Client: Which surface does the binder cover on this target, the succinyl-CoA synthetase alpha subunit from the DPANN group?

Target: MTINDSFKTYEFYANADLSKYAGQWVAIVDNKVVAHGKNVKKILKEAEKEAPKAIPFIAKVPLRDILLW

Starting nanobody: QVQLVESGGGLVQAGGSLRLSCAASGYTSSIGYMGWYRQAPGKERELVAGIIYLIGKTYYADSVKGRFTISRDNAKNTVYLQMNSLKPEDTAVYYCAARTFERPFIYYWGQGTQVTVSS

Computed backbone of the complex, before any changes:
């Protein structure tokens, strides 16, 4: 795995519509969300099963358009 | 932010062993991954070993499997690389890296430590 693989995953993350996962953790491998949910340990275990040789990128998807008054 | 400091590099004869350490400081509570990478002159930086903090899953490059072991000190934000059966081909600058949950696509890098394996 090289630094270039990390840049490709960043580009996927920056451009993808992940709004359906708002408030959840996502695990990304090969430009695909392979696991998501509110429990980061569970999604890491799921990602390990789906892609056991790949190091996943783990992110928490922000809630969209949070407004405070 | 996260700062990383490597130590433990040096000159060793082929067949020998070294233990590298990487101490993390700063905002370390969100570190989700730490790893060791190496770069020989004229080559790209390559993964040597990595560990996912929350589940303890370890990863190794094929070239080091069975010879190198990554581990973590649970009481400290420190990872180690135990390097056994060293070969001249392992000669490189070894870098520690970390990723955080808030910025999972950004690597924080240490300054590197030289490992030189002589025949």
């Amino acid at each position: 795995m090289t630094i270039n693989d990390s840049f490709k995953t960043y580009e996927f993350y920056a451009n993808a519509d992940l709004s359906k996962y708002a408030g959840q953790w996502v695990a990304i491998v090969d430009n695909k969300v392979v696991a998501h949910g509110k429990n980061v340990k569970k999604i890491l275990k799921e990602a390990e099963k789906e892609a056991p040789k790949a190091i996943p990128f783990i992110a928490k998807v922000p809630l969209r358009d949070i407004l405070l008054w | 932010q996260v700062q990383l400091v490597e130590s433990g590099g040096g000159l060793v004869q082929a067949g020998g062993s070294l233990r590298l350490s990487c101490a993390a400081s700063g905002y370390t509570s969100s570190i989700g991954y730490m790893g060791w990478y190496r770069q020989a002159p004229g080559k790209e930086r390559e993964l040597v070993a990595g560990i996912i903090y929350l589940i303890g899953k370890t990863y190794y490059a094929d070239s080091v499997k069975g010879r190198f072991t990554i581990s973590r000190d649970n009481a400290k934000n420190t990872v180690y690389l135990q390097m056994n059966s060293l070969k001249p081909e392992d000669t490189a600058v070894y870098y520690c890296a970390a990723r955080t949950f808030e910025r999972p696509f950004i690597y924080y890098w240490g300054q590197g430590t030289q490992v030189t394996v002589s025949s």

Consultant: The site spans the target's N-terminal stretch, helices, strands and a loop. Every structure and every statement about binding here is computed, not measured. Numbering runs sequentially along each chain, without an antibody scheme.

Client: What happens when the binder changes lysine 57 to arginine in CDR2 and phenylalanine 105 to valine in CDR3?

Consultant: The modelled interface deteriorates. Neither the starting design nor this mutant docks reliably, so contacts cannot explain why. The starting design remains the parent, on which further edits build.

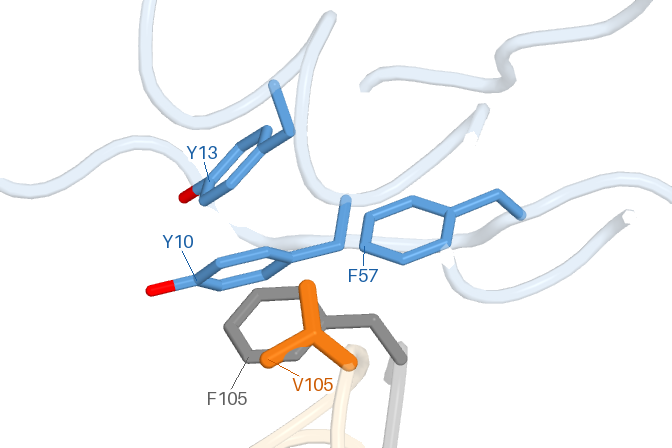
Phenylalanine 105 to valine near target Tyr10, Tyr13 and Phe57, with old side chains gray, new ones orange and target residues blue. Only one of the repeated predictions is pictured each time, with dashes for its possible hydrogen bonds; a bond that most other predictions lack is treated as absent in the text.

Client: And tyrosine 53 to aspartate, in CDR2?

Consultant: The modelled interface improves greatly, and this mutant becomes the parent. The binder now settles into a definite pose, yet its Asp53 has no lasting contact with the target. The benefit may be indirect, perhaps through the loop's shape.

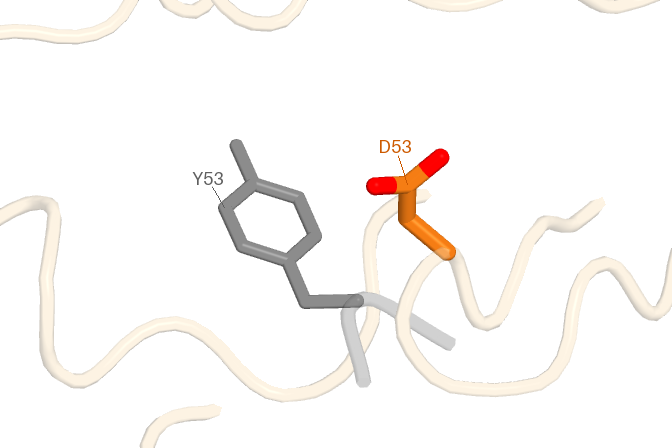
Tyrosine 53 to aspartate, with no target residue near enough to draw.

Client: What about leucine 54 to glutamine in CDR2, with phenylalanine 105 to tyrosine?

Consultant: The modelled interface deteriorates sharply, and no dependable pose remains. In the parent, binder Leu54 rests against target Val40, Lys41 and Leu44, while binder Phe105 nestles among target Thr9, Tyr10, Tyr13, Phe57 and Ala59. Both edits add polarity to largely nonpolar contacts, so either could be responsible.

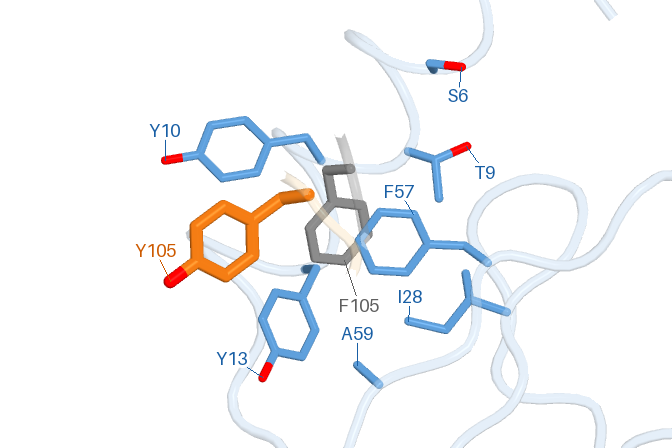
Phenylalanine 105 to tyrosine among target residues including Tyr10, Tyr13 and Phe57.

Client: Suppose CDR1 takes threonine 28 to isoleucine and glycine 32 to tyrosine, and CDR3 takes phenylalanine 101 to leucine?

Consultant: The modelled interface improves, and all three edits carry forward. Where glycine made no steady contact, binder Tyr32 lies against target Ile58 and hydrogen bonds to its backbone. Binder Leu101 keeps the phenylalanine's hydrophobic partners, target Trp25, Val40 and Ile58. Binder position 28 stays out of contact, and binder Leu54 loses target Leu44. The tyrosine is a plausible contributor, but no edit is isolated.

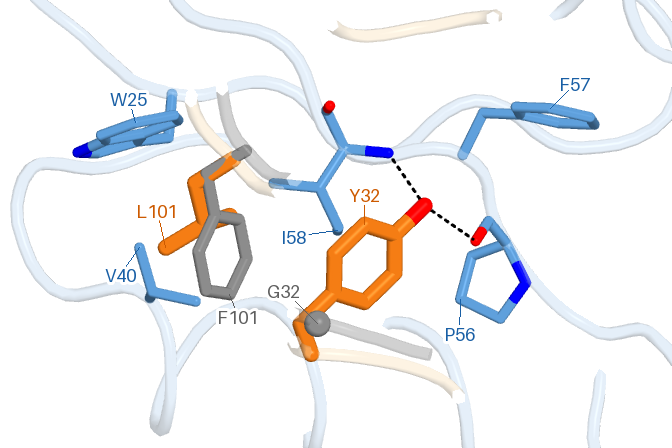
Phenylalanine 101 to leucine and glycine 32 to tyrosine beside target Trp25, Val40 and Ile58.

Client: How about tyrosine 33 to methionine in CDR1, isoleucine 55 to phenylalanine in CDR2, and phenylalanine 105 to asparagine?

Consultant: The modelled interface deteriorates badly, and the binder's placement becomes uncertain. In the parent, binder Tyr33 covers target Ile55, and the binder's own Ile55 meets target Leu44, Lys45 and Glu48. Small, polar asparagine seems ill suited to the aromatic pocket around binder position 105, though the other edits may share the blame.

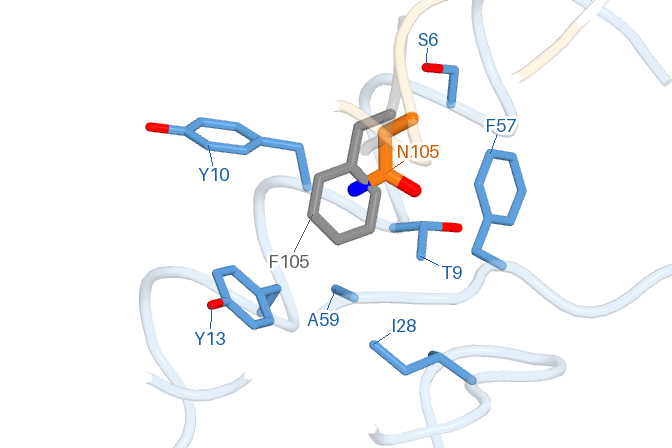
Phenylalanine 105 to asparagine, overlaid on the parent's pose, near target Tyr10, Tyr13 and Phe57.

Client: And isoleucine 55 to valine, plus proline 104 to glutamate and tyrosine 107 to asparagine in CDR3?

Consultant: There is a large deterioration in the modelled interface. The shorter binder Val55 retains target Leu44 and Lys45 but misses Glu48. Binder Glu104 still meets target Ala59, now with a charge and without proline's rigidity. Binder Asn107 gives up the tyrosine's contact with target Ser6. Any of these could matter.

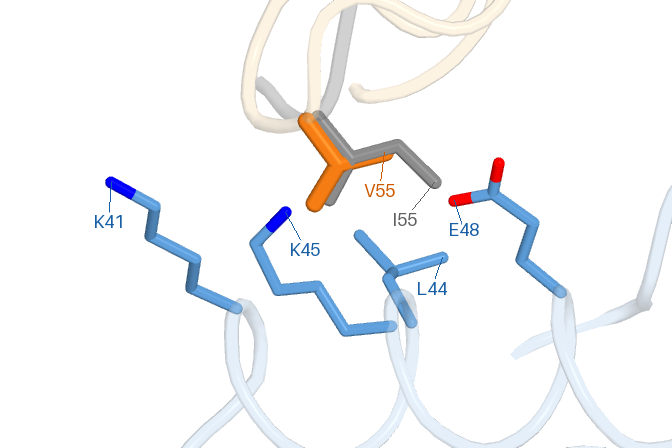
Isoleucine 55 to valine beside target Lys41, Leu44, Lys45 and Glu48.

Client: What do arginine 99 to tryptophan and isoleucine 106 to tyrosine do in CDR3?

Consultant: They improve the modelled interface, and both pass into the parent. The arginine touched only target Phe57, whereas binder Trp99 also reaches target Asn4 and Ile55, its broad ring apparently suiting that surface. Binder position 106 has no stable partner before or after. Binder Tyr37 picks up target Ile3, and binder Tyr107 gains contact with target Asn4, including a backbone hydrogen bond, although binder Ile52 loses target Pro56.

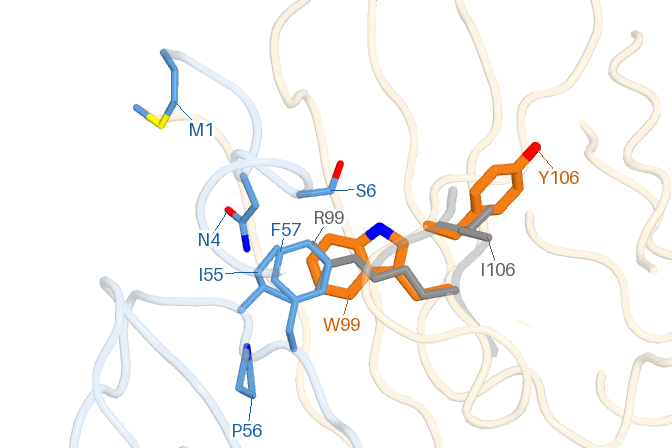
Arginine 99 to tryptophan and isoleucine 106 to tyrosine near target Asn4, Ile55 and Phe57.

Client: What if only one is reversed, tryptophan 99 to arginine?

Consultant: The modelled interface deteriorates. Binder Arg99 keeps just target Phe57. Binder Ile52 regains target Pro56, but binder Tyr32 loses a hydrogen bond to that proline's backbone, and binder Tyr37 and Phe105 part from target Ile3 and Ile28, respectively. With binder Tyr106 still present, this shows that the tryptophan itself contributes, so it stays.

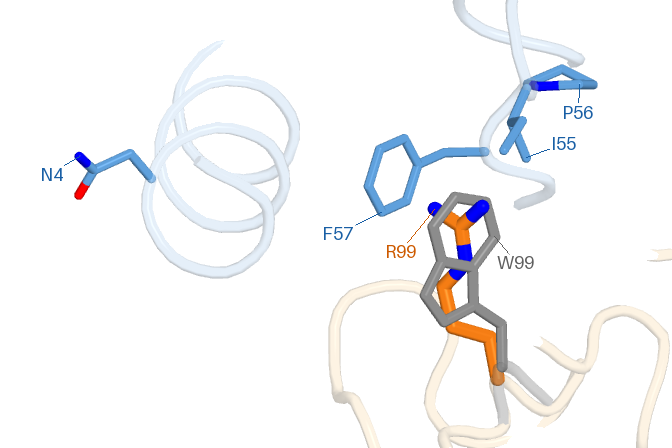
Tryptophan 99 to arginine beside target Asn4, Ile55, Pro56 and Phe57.

Client: And phenylalanine 105 to tyrosine by itself?

Consultant: That added hydroxyl makes the modelled interface deteriorate severely. The ring still meets target Thr9, Tyr10, Tyr13 and Phe57, but loses Ile28 and Ala59. Other contacts rearrange, with binder Trp99 leaving target Asn4. I infer that the pocket's nonpolar floor has little room for a polar tip.

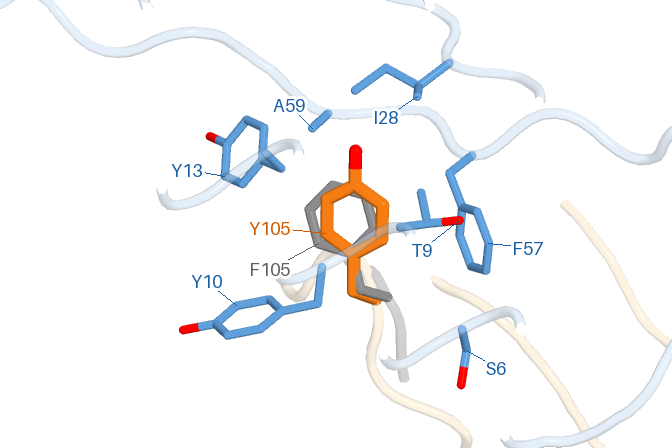
Phenylalanine 105 to tyrosine among target Tyr10, Tyr13, Ile28, Phe57 and Ala59.

Client: How does tyrosine 107 to leucine fare?

Consultant: The modelled interface deteriorates markedly. Binder Tyr107 lies along target Ile3, Asn4 and Ser6 and hydrogen bonds to the Asn4 backbone. Leucine holds none of these, and binder Trp99 also loses target Asn4. As asparagine also fell out of contact here, the tyrosine's reach and flat ring probably matter more than polarity or hydrophobicity alone.

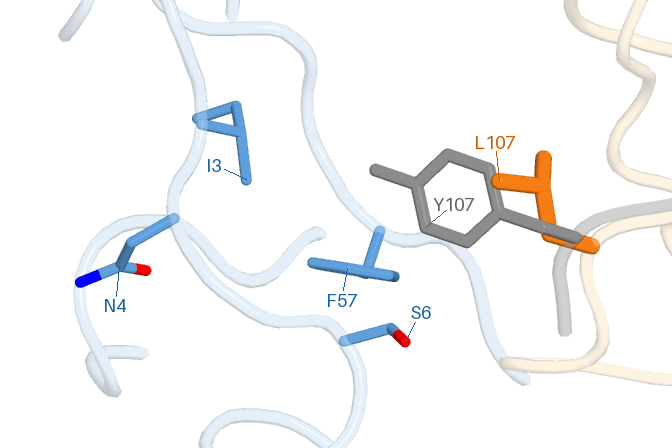
Tyrosine 107 to leucine near target Ile3, Asn4, Ser6 and Phe57.

Client: What about tyrosine 33 to methionine, tyrosine 59 to arginine in CDR2, and tyrosine 107 to threonine?

Consultant: Together they make the modelled interface deteriorate heavily, leaving no trustworthy pose. In the parent, binder Tyr59 spans target Lys53, Ala54 and Ile55 and hydrogen bonds to the Ala54 backbone. The other tyrosines contact target Ile55 and the target's N-terminal stretch. Removing all these rings may strip away too much support, but their shares cannot be separated.

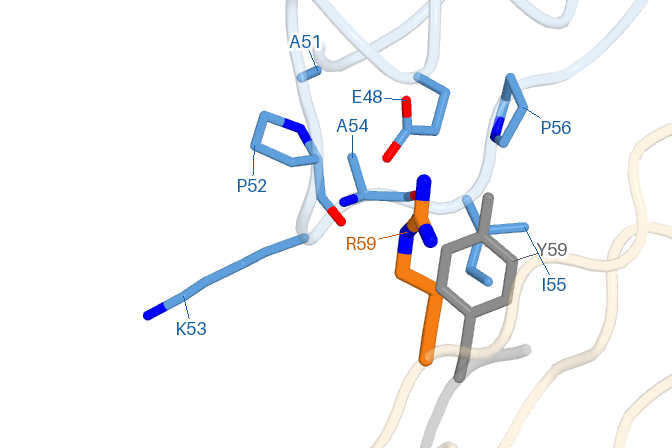
Tyrosine 59 to arginine beside target Lys53, Ala54 and Ile55.

Client: And tyrosine 59 to threonine with phenylalanine 105 to tryptophan?

Consultant: The modelled interface deteriorates steeply. Binder Thr59 reaches only target Ile55, and the bulkier binder Trp105 stays in the pocket but misses target Ile28. Binder Lys57 trades its salt bridge with target Glu48 for a hydrogen bond to the target's Ala54 backbone. New contacts with target Met1 and Ile3 do not compensate, and either edit could be the cause.

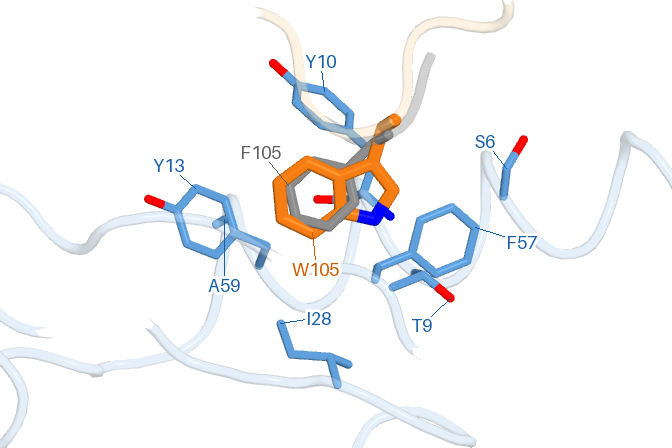
Phenylalanine 105 to tryptophan among target Tyr10, Tyr13, Ile28 and Phe57.

Client: What does isoleucine 52 to serine do in CDR2?

Consultant: The modelled interface deteriorates drastically, with no settled pose left. Binder Ile52 leans on target Leu44 in the parent. Small, polar serine probably cannot replace that hydrophobic contact, and may also support the loop less well.

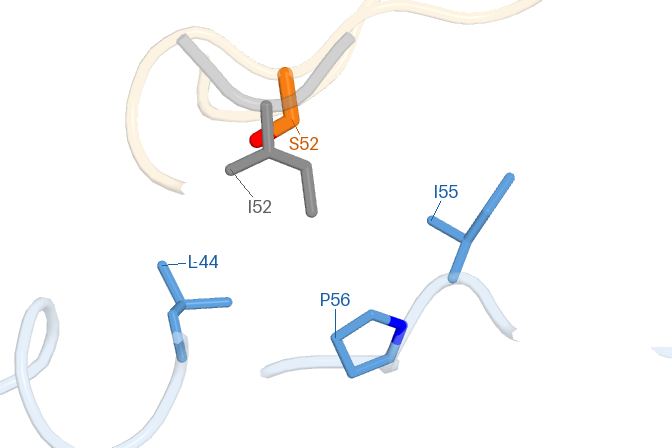
Isoleucine 52 to serine near target Leu44, Ile55 and Pro56.

Client: And tyrosine 33 to phenylalanine?

Consultant: The modelled interface is essentially unchanged, so the parent keeps its tyrosine. Binder Phe33 still covers target Ile55, though binder Tyr59 loses its hydrogen bond to target Ala54. The hydroxyl at binder position 33 appears dispensable.

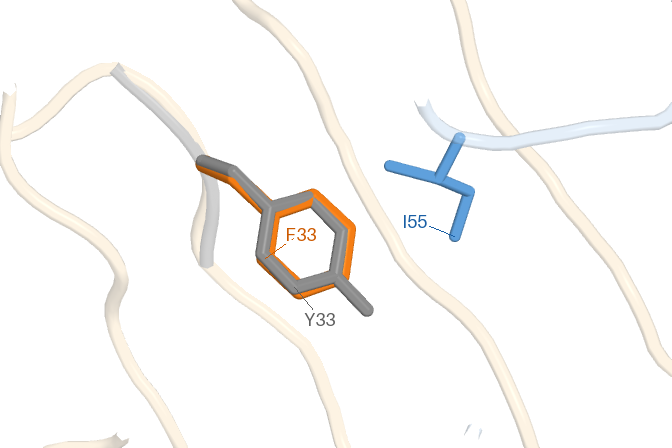
Tyrosine 33 to phenylalanine beside target Ile55.

Client: What about tyrosine 33 to arginine?

Consultant: Here the modelled interface deteriorates a great deal. Arginine still touches target Ile55, but binder Tyr32 loses its hydrogen bond to target Pro56, and binder Tyr37 and Trp99 lose target Ile3 and Asn4, respectively. Since phenylalanine is tolerated, an uncharged ring seems to seat this region better than a flexible, charged chain.

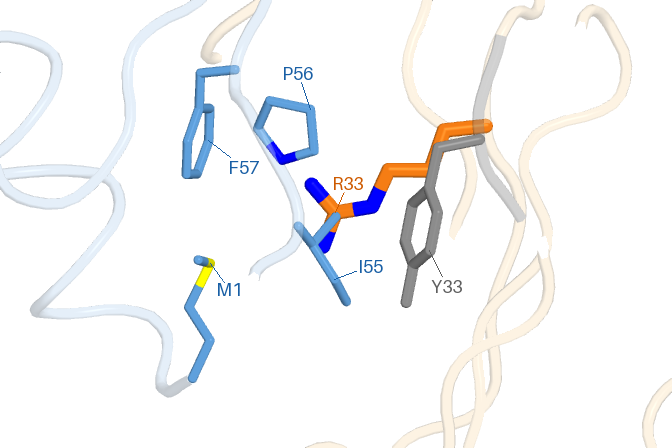
Tyrosine 33 to arginine near target Met1, Ile55, Pro56 and Phe57.

Client: And tyrosine 32 to phenylalanine, glycine 56 to aspartate in CDR2, and tryptophan 99 to arginine?

Consultant: The modelled interface deteriorates, and the parent stands. Binder Phe32 still touches target Ile58 but lacks the hydrogen bonds to the target's Pro56 and Ile58 backbone. Binder position 56 remains out of contact. Binder Arg99 keeps target Phe57 and bonds to the Pro56 backbone, but loses Asn4 and Ile55. Arginine there is already unfavorable alone, so the other edits' effects are unclear.

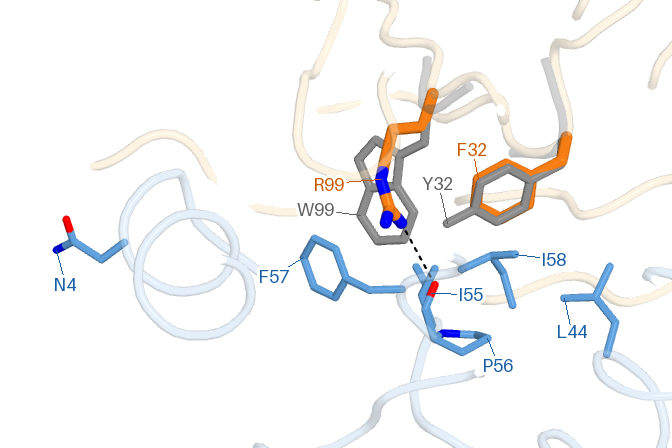
Tryptophan 99 to arginine and tyrosine 32 to phenylalanine near target Asn4, Pro56, Phe57 and Ile58.

Client: Which design is best overall?

Consultant: The current parent, which carries Ile28, Tyr32, Asp53, Trp99, Leu101 and Tyr106. Its modelled interface improves greatly over the start and is predicted with confidence.

Final design: QVQLVESGGGLVQAGGSLRLSCAASGYISSIYYMGWYRQAPGKERELVAGIIDLIGKTYYADSVKGRFTISRDNAKNTVYLQMNSLKPEDTAVYYCAAWTLERPFYYYWGQGTQVTVSS

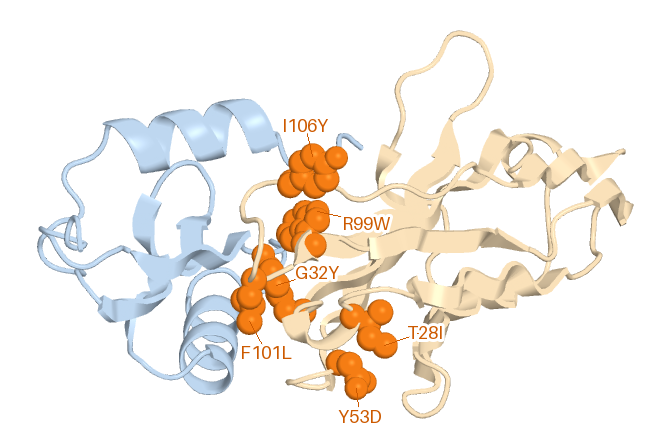
The whole final complex, with the target pale blue, the binder pale orange and side chains that differ from the start as orange spheres.

Client: So what does this target want from a binder?

Consultant: The predictions favor broad aromatic and hydrophobic coverage, edged with hydrogen bonds to exposed backbone. In the binder, single edits support phenylalanine at 105 for the pocket around target Tyr10, Tyr13 and Phe57, tryptophan at 99 over target Ile55 and Phe57, and tyrosine at 107 along the target's N-terminal stretch. They also support isoleucine at 52 against target Leu44, tyrosine or phenylalanine at 33, and aspartate over tyrosine at 53, despite its lack of contacts.

Less certainly, the predictions favor binder Tyr32 and Tyr59 for backbone hydrogen bonds, binder Leu54, Ile55 and Leu101 for nonpolar packing, and binder Lys57 opposite target Glu48. They argue against a hydroxyl on the binder's ring at 105, arginine at 33 or 99, and smaller side chains at 52 or 107.